Target, acyl carrier protein from a Rhodospirillaceae bacterium: MATGTDHQPSPDTFAALYEVIGGFNKTGTVLTPGTRFSEDLNFDSLVVMEFVAEVEDRFDISVPLNLLPDIATIADFAVALEKIVAEDRR

Starting nanobody, numbered sequentially along the chain: EVQLVESGGGLVQAGGSLRLFCAASGFTISGFSMAWLRQAPGKRREWVALISRGGRTIYADSVKDRFTISRDNAKNTVSLQMNSLKPEDTAIYFCARRISPTDRLWGQGTQVTVSS

The two are predicted to dock like this:
């Protein structure tokens, strides 16, 4: 059972992220919240930056790049993304 | 035929500036993120700057605040303004566009040499 006691990203956020990641998913990996960008998707630094640029365009936000070292999984990014969207739009 | 051609490289003293240009043909850049990468002698090709379709820019830490990427969709060009150049910026600079999840279109590159 997931601990789920902290804020969990919405299913809509995951769906949007899966859609963007799909354009970079060269391994054909099934995407789950626990999927890791480097280990499972083989994202290198350029692919990460291209992915971030697509997210920025889709959500009309700026992603602080200093957050990226703390992000390993899709779920990690989804949490960060929801915080950025909430702060940027408010 | 789809092609990228880089230009504007040269020899410059440390602290100087250069502006690189990338001309695209066979496609319109407006639909794509565009990037500059560089490869120094004996090193792997590394990304330098990226500009999204919407004009948002992202820079490698090593060049942030010194380099500026821009796009001119009407002229179908991308440029890289490089200021406060350092000897470690010496490299062949490539303009790139993604073709597929695994491949990118590159030009032949333009040499930038920064002397100390």
């Amino acid at each position: 059972m997931a601990t789920g006691t902290d804020h969990q990203p919405s299913p809509d956020t995951f769906a949007a992220l899966y859609e963007v990641i799909g354009g970079f998913n060269k391994t054909g990996t099934v995407l789950t919240p626990g999927t890791r960008f480097s280990e499972d998707l083989n994202f290198d630094s350029l692919v990460v930056m291209e992915f971030v640029a697509e997210v920025e365009d889709r959500f009309d936000i700026s992603v602080p790049l200093n957050l990226l070292p703390d992000i390993a999984t899709i779920a990690d990014f989804a949490v960060a993304l929801e915080k950025i969207v909430a702060e940027d739009r408010r | 035929e789809v092609q990228l051609v880089e230009s504007g490289g040269g020899l410059v003293q440390a602290g100087g500036s250069l502006r690189l240009f990338c001309a695209a043909s066979g496609f319109t850049i407006s639909g794509f993120s565009m990037a500059w990468l560089r490869q120094a002698p004996g090193k792997r090709r590394e990304w330098v700057a990226l500009i999204s379709r919407g004009g948002r820019t992202i820079y490698a830490d090593s060049v942030k605040d010194r380099f500026t990427i821009s796009r001119d969709n009407a002229k179908n060009t991308v440029s890289l303004q490089m200021n406060s150049l350092k000897p470690e910026d010496t490299a062949i600079y490539f303009c790139a566009r993604r073709i597929s999840p695994t491949d990118r279109l590159w030009g032949q590159g333009t040499q930038v040499t920064v002397s100390s």

All structures and binding outcomes here are computed predictions, with no experimental measurements behind them.

## Candidate 1: L50→I

L50→I, in the binder's CDR2, leaves predicted affinity essentially unchanged. Isoleucine lies against target M49 and E50 just as leucine does, so the site seems to accept either branching pattern in a hydrophobic side chain of this size. The starting design remains the running best.

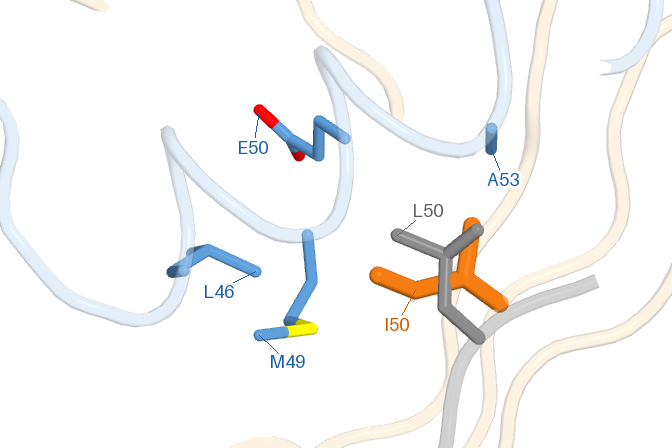
L50→I beside target L46, M49, E50 and A53, with the old side chain in gray, the new one in orange and target residues in blue. These views use one predicted model apiece and draw its polar contacts as dashes; a bond that most other predictions lack is treated as absent in the text.

## Candidate 2: I58→W

With I58→W in CDR2, predicted affinity falls sharply. Isoleucine covers a hydrophobic patch formed by target V52, A53 and L65, whereas the tryptophan variant cannot be placed reliably on the target. The double ring may be too bulky for this spot, and I58 stays.

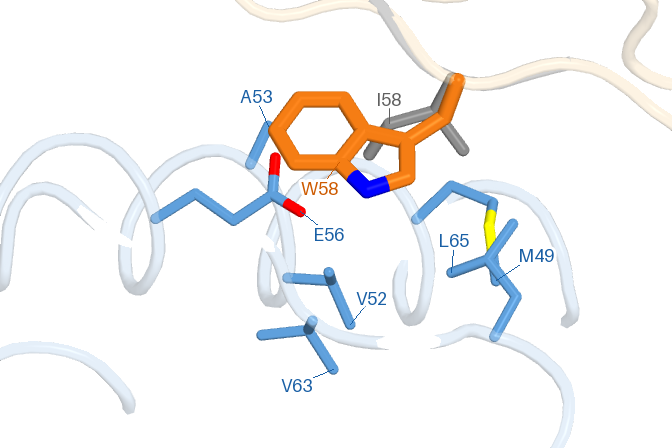
I58→W laid onto the earlier design's pose, near target M49, V52, A53, E56 and L65.

## Candidate 3: S33→I/G55→Y

S33→I/G55→Y changes CDR1 and CDR2 together, and predicted affinity is much higher. Serine only grazes target A53 and E54, while isoleucine rests against target E50 and E54, plausibly using the nonpolar stems of these glutamates. Position 55 makes no lasting contact as either glycine or tyrosine. The contacts point to I33, but neither swap is tested alone, so the gain belongs to the pair. Both enter the running best.

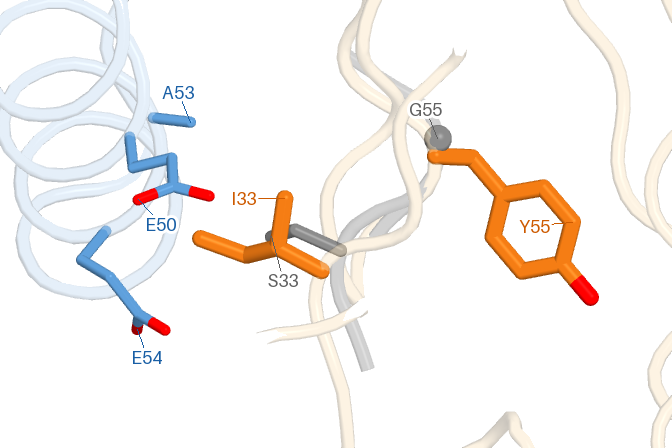
S33→I/G55→Y with target E50, A53 and E54.

## Candidate 4: R53→T/P101→R

Predicted affinity is far lower with R53→T/P101→R. In the running best, R53 in CDR2 forms a salt bridge with target E54, and P101 in CDR3 sits against target F24, N25 and K26. The variant has no dependable bound arrangement. Threonine gives up a complementary charge, and arginine puts a long, positive side chain near target K26. Either could be responsible, and neither is kept.

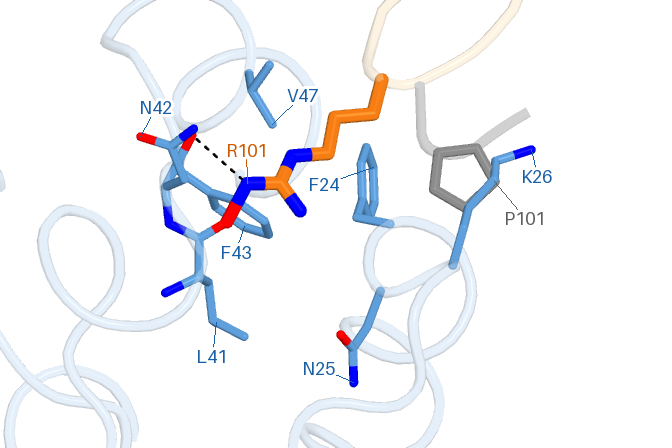
P101→R among target F24, N25, K26, L41, N42, F43 and V47.

## Candidate 5: R98→P

The CDR3 swap R98→P brings a steep fall in predicted affinity. Arginine leans on target F24 and pairs with the charge of target E50. Proline still touches E50 but offers no salt bridge, and binder P101 loses contact with target N25 and K26. The cost probably combines lost charge with a reshaped loop, so R98 is retained.

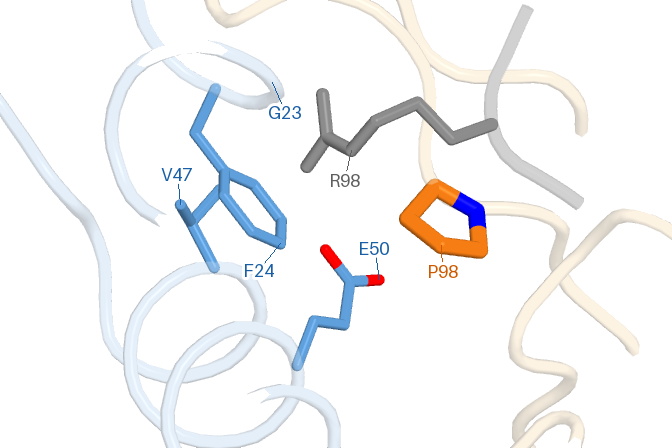
R98→P next to target G23, F24, V47 and E50.

## Candidate 6: T102→D

Predicted affinity holds about level after T102→D in CDR3. Aspartate touches target K26 as threonine does, but the opposite charges form no salt bridge in the model. Elsewhere, binder I58 loses a contact with target M49 at no evident cost. The running best keeps threonine.

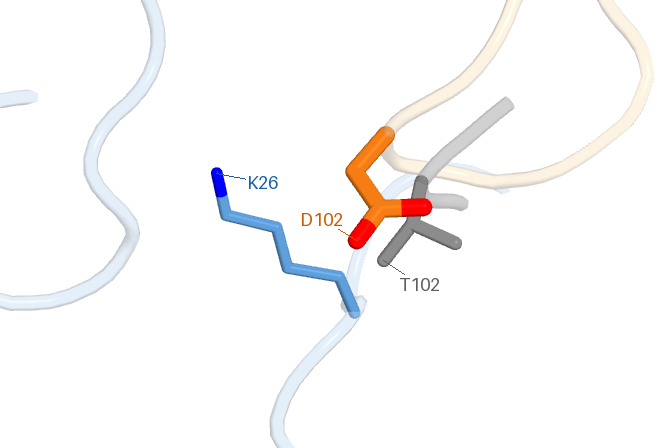
T102→D beside target K26.

## Candidate 7: S52→T/R56→F

Two CDR2 swaps, S52→T/R56→F, leave predicted affinity far lower. Binder S52 hydrogen-bonds to target D57. Binder R56 forms salt bridges with target D57 and D60, and hydrogen-bonds to target S62 and the backbone of E56 and I61. Phenylalanine's side chain can do none of this, a likely reason why no convincing complex emerges, though threonine's extra methyl group may contribute. Both swaps are dropped.

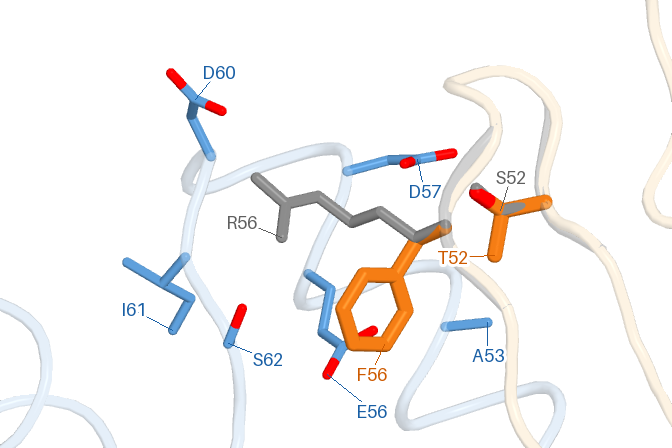
S52→T/R56→F overlaid on the earlier design's pose, with target E56, D57, D60, I61 and S62.

## Candidate 8: R53→K

R53→K in CDR2 makes little difference to predicted affinity. Lysine preserves the salt bridge with target E54, although the hydrogen bond from this position's backbone to target D57 disappears. Positive charge appears to matter more here than arginine's particular shape. The running best is unchanged.

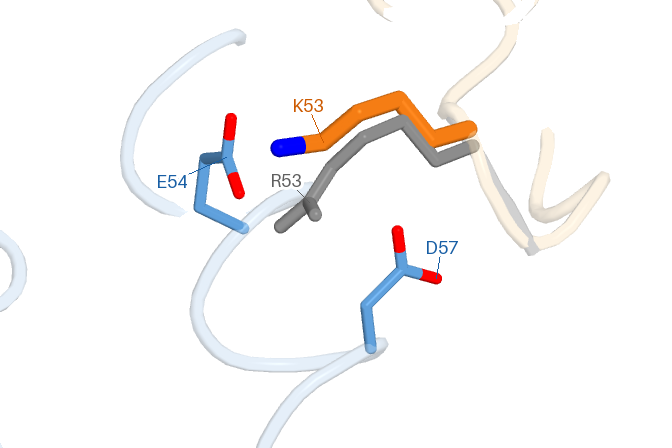
R53→K with target E54 and D57.

## Candidate 9: R53→H/R56→I

Predicted affinity falls a long way with R53→H/R56→I, both in CDR2. The arginines face an acidic stretch comprising target E54, D57 and D60, and without them the binder's placement is uncertain. Histidine is mostly neutral and isoleucine nonpolar, so lost charge pairing is a reasonable explanation, though their shares cannot be separated. The arginines stay.

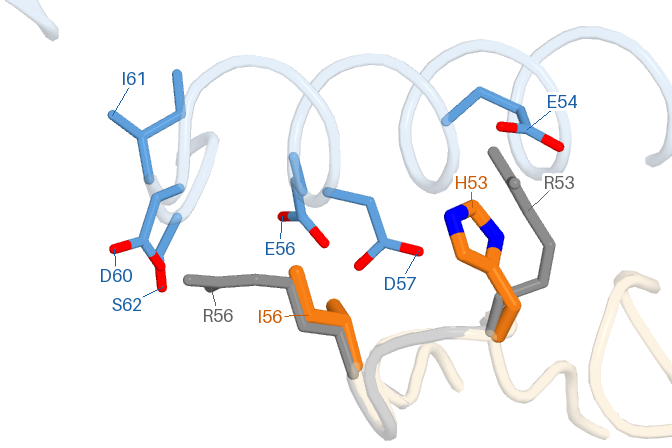
R53→H/R56→I on the earlier design's pose, near target E54, E56, D57, D60, I61 and S62.

## Candidate 10: R98→L

With R98→L in CDR3, predicted affinity is much lower, and the swap is discarded. No reliable complex is found. Leucine could in principle cover target F24, but it cannot replace the salt bridge to target E50. Together with the proline result, this suggests that position 98 needs arginine's charge or reach.

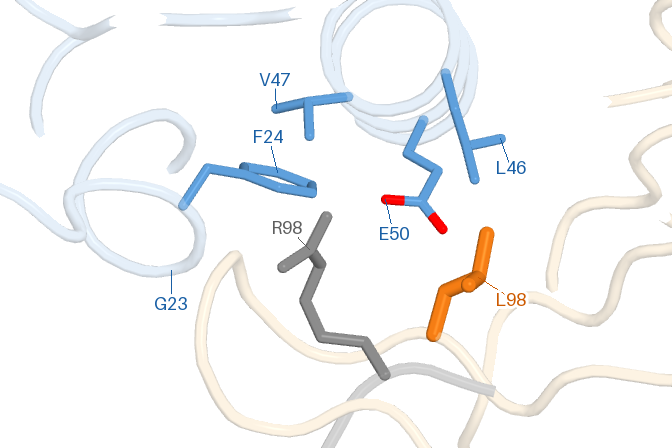
R98→L superimposed on the earlier design's pose, with target G23, F24, L46, V47 and E50.

## Candidate 11: L50→A

L50→A shortens a CDR2 side chain, and predicted affinity falls heavily. Leucine's contacts with target M49 and E50 give way to an ill-defined binding mode. Since isoleucine is tolerated, the likely problem is lost hydrophobic volume, which would leave a gap against the target helix. Leucine remains.

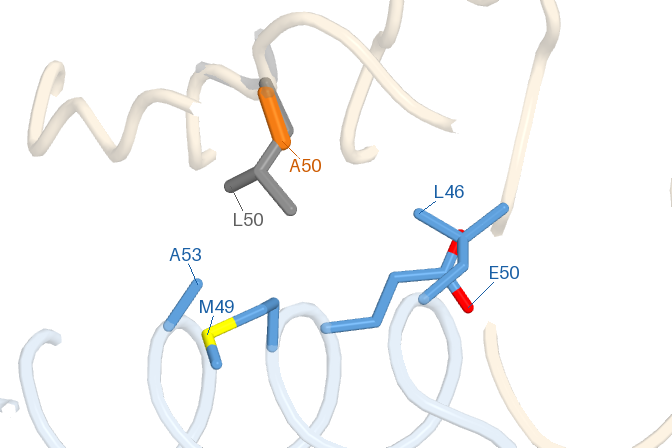
L50→A laid onto the earlier design's pose, beside target L46, M49, E50 and A53.

## Candidate 12: I33→R/R56→T

For I33→R/R56→T, in CDR1 and CDR2, predicted affinity is far lower. Arginine at 33 might seem suited to target E50 and E54, where isoleucine rests, yet the variant has no trustworthy fit. Threonine at 56 is uncharged and probably too short to reproduce the bonds around target D60. That confounds any judgment of R33 alone, and neither swap goes forward.

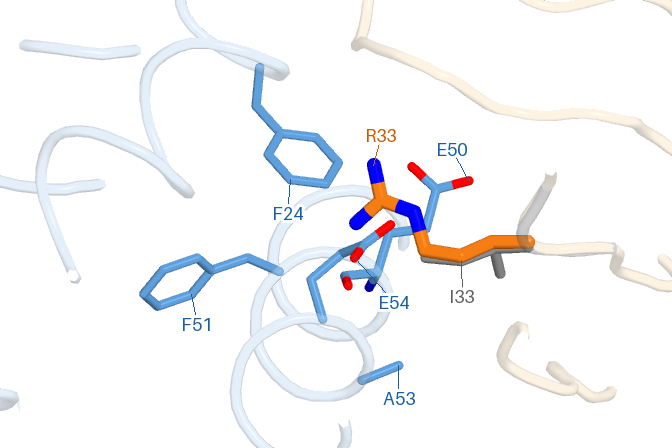
I33→R on the earlier design's pose, among target F24, E50, F51, A53 and E54.

## Candidate 13: I33→Y/T102→W

I33→Y/T102→W puts aromatic rings into CDR1 and CDR3, and predicted affinity falls sharply. The smaller originals touch target E50 and E54 from position 33, and target K26 from position 102. Crowding at either site is possible, but the variant's placement is too uncertain to show a cause. The pair is set aside.

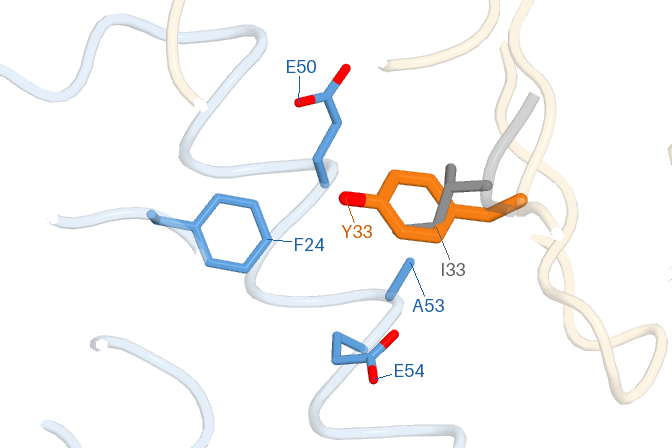
I33→Y near target F24, E50, A53 and E54.

## Candidate 14: T102→Q

Predicted affinity is lower with T102→Q in CDR3. Glutamine maintains the contact with target K26, but neighboring binder P101 no longer touches target N25. Because the shorter aspartate is tolerated, the longer side chain may be nudging the loop out of place. T102 stays.

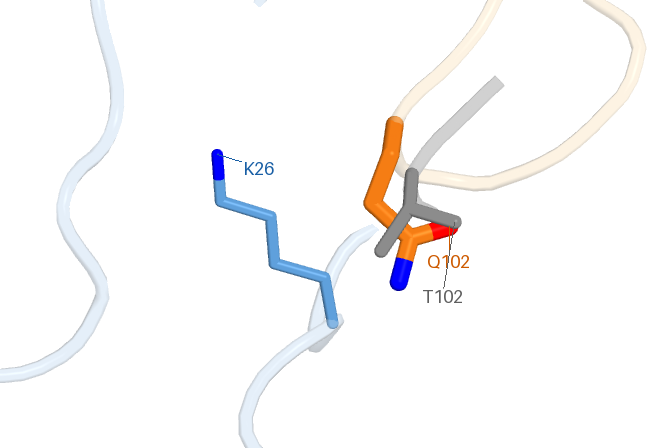
T102→Q next to target K26.

## Candidate 15: R56→Y

R56→Y, alone in CDR2, causes a large fall in predicted affinity and is not kept. The variant finds no well-defined position on the target. Tyrosine can hydrogen-bond, but cannot form arginine's salt bridges with target D57 and D60. This candidate isolates position 56 and suggests that losing R56 could account for much of the damage in the earlier pairs that replace it.

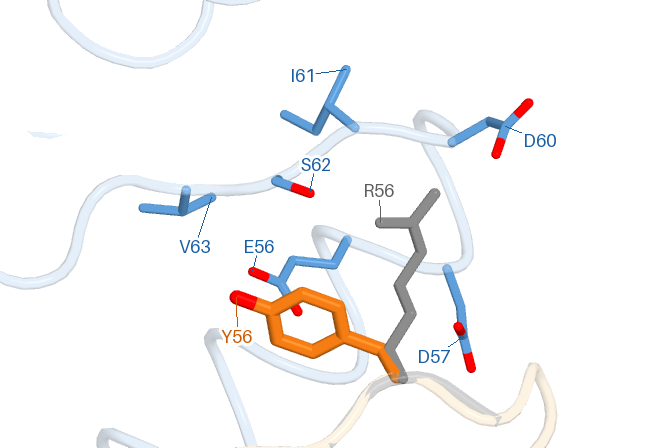
R56→Y overlaid on the earlier design's pose, with target E56, D57, D60, I61, S62 and V63.

## Candidate 16: I58→Y

With I58→Y in CDR2, predicted affinity rises. Isoleucine in the running best touches target M49, V52 and A53. Tyrosine lies against target M49, E56 and L65 and adds a hydrogen bond to E56. A single ring with a polar tip seems to suit this boundary between hydrophobic and acidic surface better than the bulkier tryptophan.

Nearby, binder I33 gains contact with target A53, and binder R53 gains a salt bridge with target D57. Binder R56 gives up its hydrogen bond to the target E56 backbone and its close packing with D60. Y58 joins the running best.

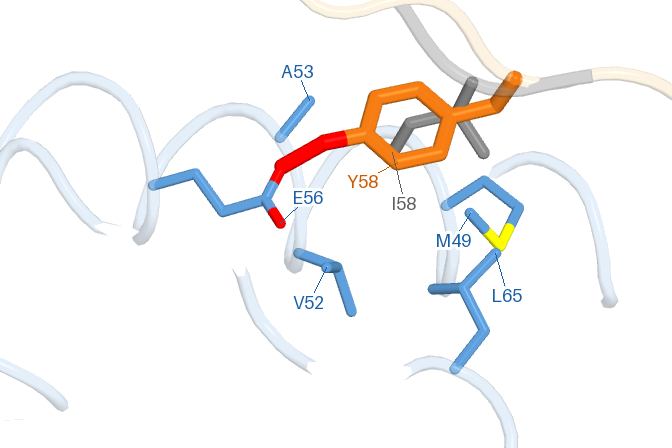
I58→Y among target M49, V52, A53, E56 and L65.

## Candidate 17: R56→V/P101→A

R56→V/P101→A, spanning CDR2 and CDR3, gives lower predicted affinity. Valine merely brushes target E56, without arginine's bonds to target D60, I61 and S62. Binder S52 and G54 also lose their hydrogen bonds to target D57. Alanine at 101 still meets target F24, N25 and K26, missing only G23.

The contacts implicate position 56 more, without proving it. They do not explain why this loss is milder than with other R56 swaps, although Y58 is now present. Neither swap is retained.

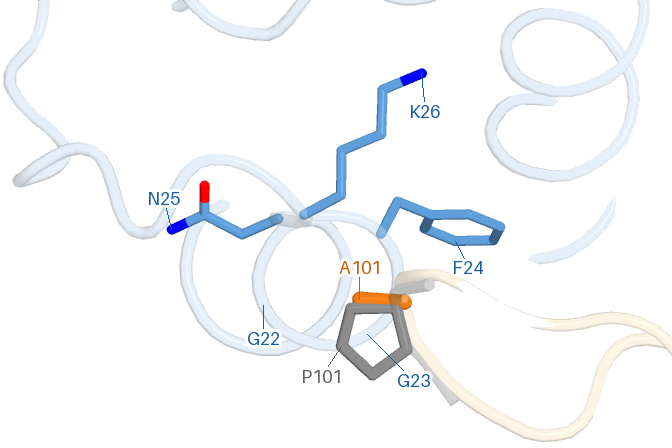
P101→A beside target G22, G23, F24, N25 and K26.

## Candidate 18: T102→P

After T102→P in CDR3, predicted affinity is much lower. Proline still touches target K26, but binder P101 loses target G23 and N25, while binder R98 picks up a hydrogen bond to the G23 backbone and packing with target E50. Consecutive prolines probably force the loop into a less suitable shape. The running best keeps T102.

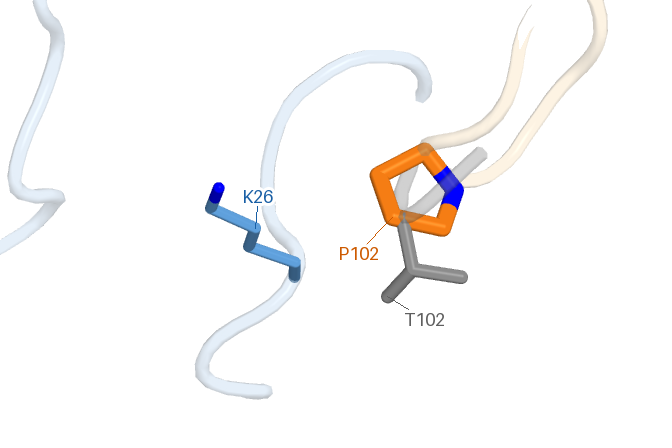
T102→P with target K26.

## Candidate 19: R53→K/G54→K

Predicted affinity rises with the adjacent CDR2 swaps R53→K/G54→K. Binder K53 keeps the salt bridge to target E54 and loses the one to D57, but also sheds arginine's close approach to the like-charged target R58. Binder K54 preserves glycine's backbone hydrogen bond to target D57, while adding packing against that residue and a hydrogen bond to its backbone. Contacts from binder I33 to target A53 and from binder L37 to target L46 are lost.

R53→K alone makes little difference in an earlier background, which hints that K54 matters, but that comparison lacks Y58. Both swaps are carried forward.

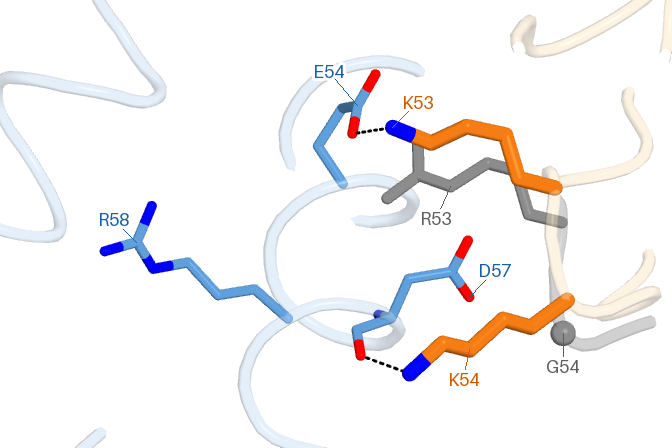
R53→K/G54→K near target E54, D57 and R58.

## The final design and what the target favors

Candidate 19 is the overall best, carrying S33→I/R53→K/G54→K/G55→Y/I58→Y. Its predicted affinity is far higher than the starting design's, and its interface is modelled with confidence.

Final nanobody: EVQLVESGGGLVQAGGSLRLFCAASGFTISGFIMAWLRQAPGKRREWVALISKKYRTYYADSVKDRFTISRDNAKNTVSLQMNSLKPEDTAIYFCARRISPTDRLWGQGTQVTVSS

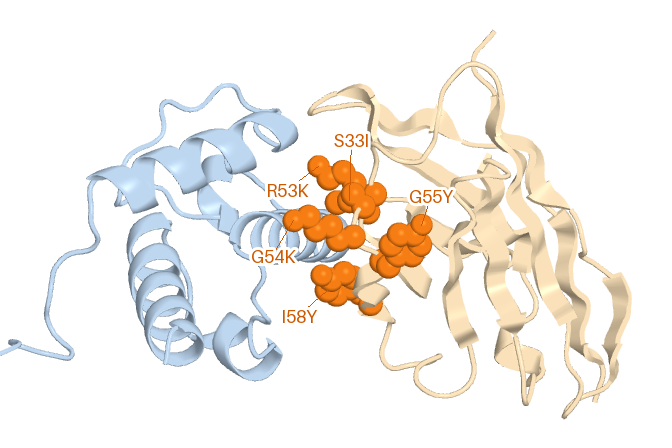
The whole final complex, with the target in pale blue, the binder in pale orange and side chains that differ from the start as orange spheres.

The predictions favor a binder that meets this acidic surface with well-placed positive charges. These are arginine at 56 for target D57 and D60, arginine at 98 for target E50, and lysine or arginine at 53 for target E54, with the K53/K54 pair faring best. They also favor leucine or isoleucine at 50 against target M49, tyrosine at 58 reaching target E56, and isoleucine at 33, introduced together with Y55. Binder W47, S52, P101 and R104 complete the main contacts, although none is tested alone.

The predictions argue against removing the charge at 56 or 98, shrinking 50 to alanine, or placing tryptophan at 58. At 102 they favor threonine or aspartate over glutamine and especially proline, apparently because binder P101 then stays seated against the target around N25 and K26.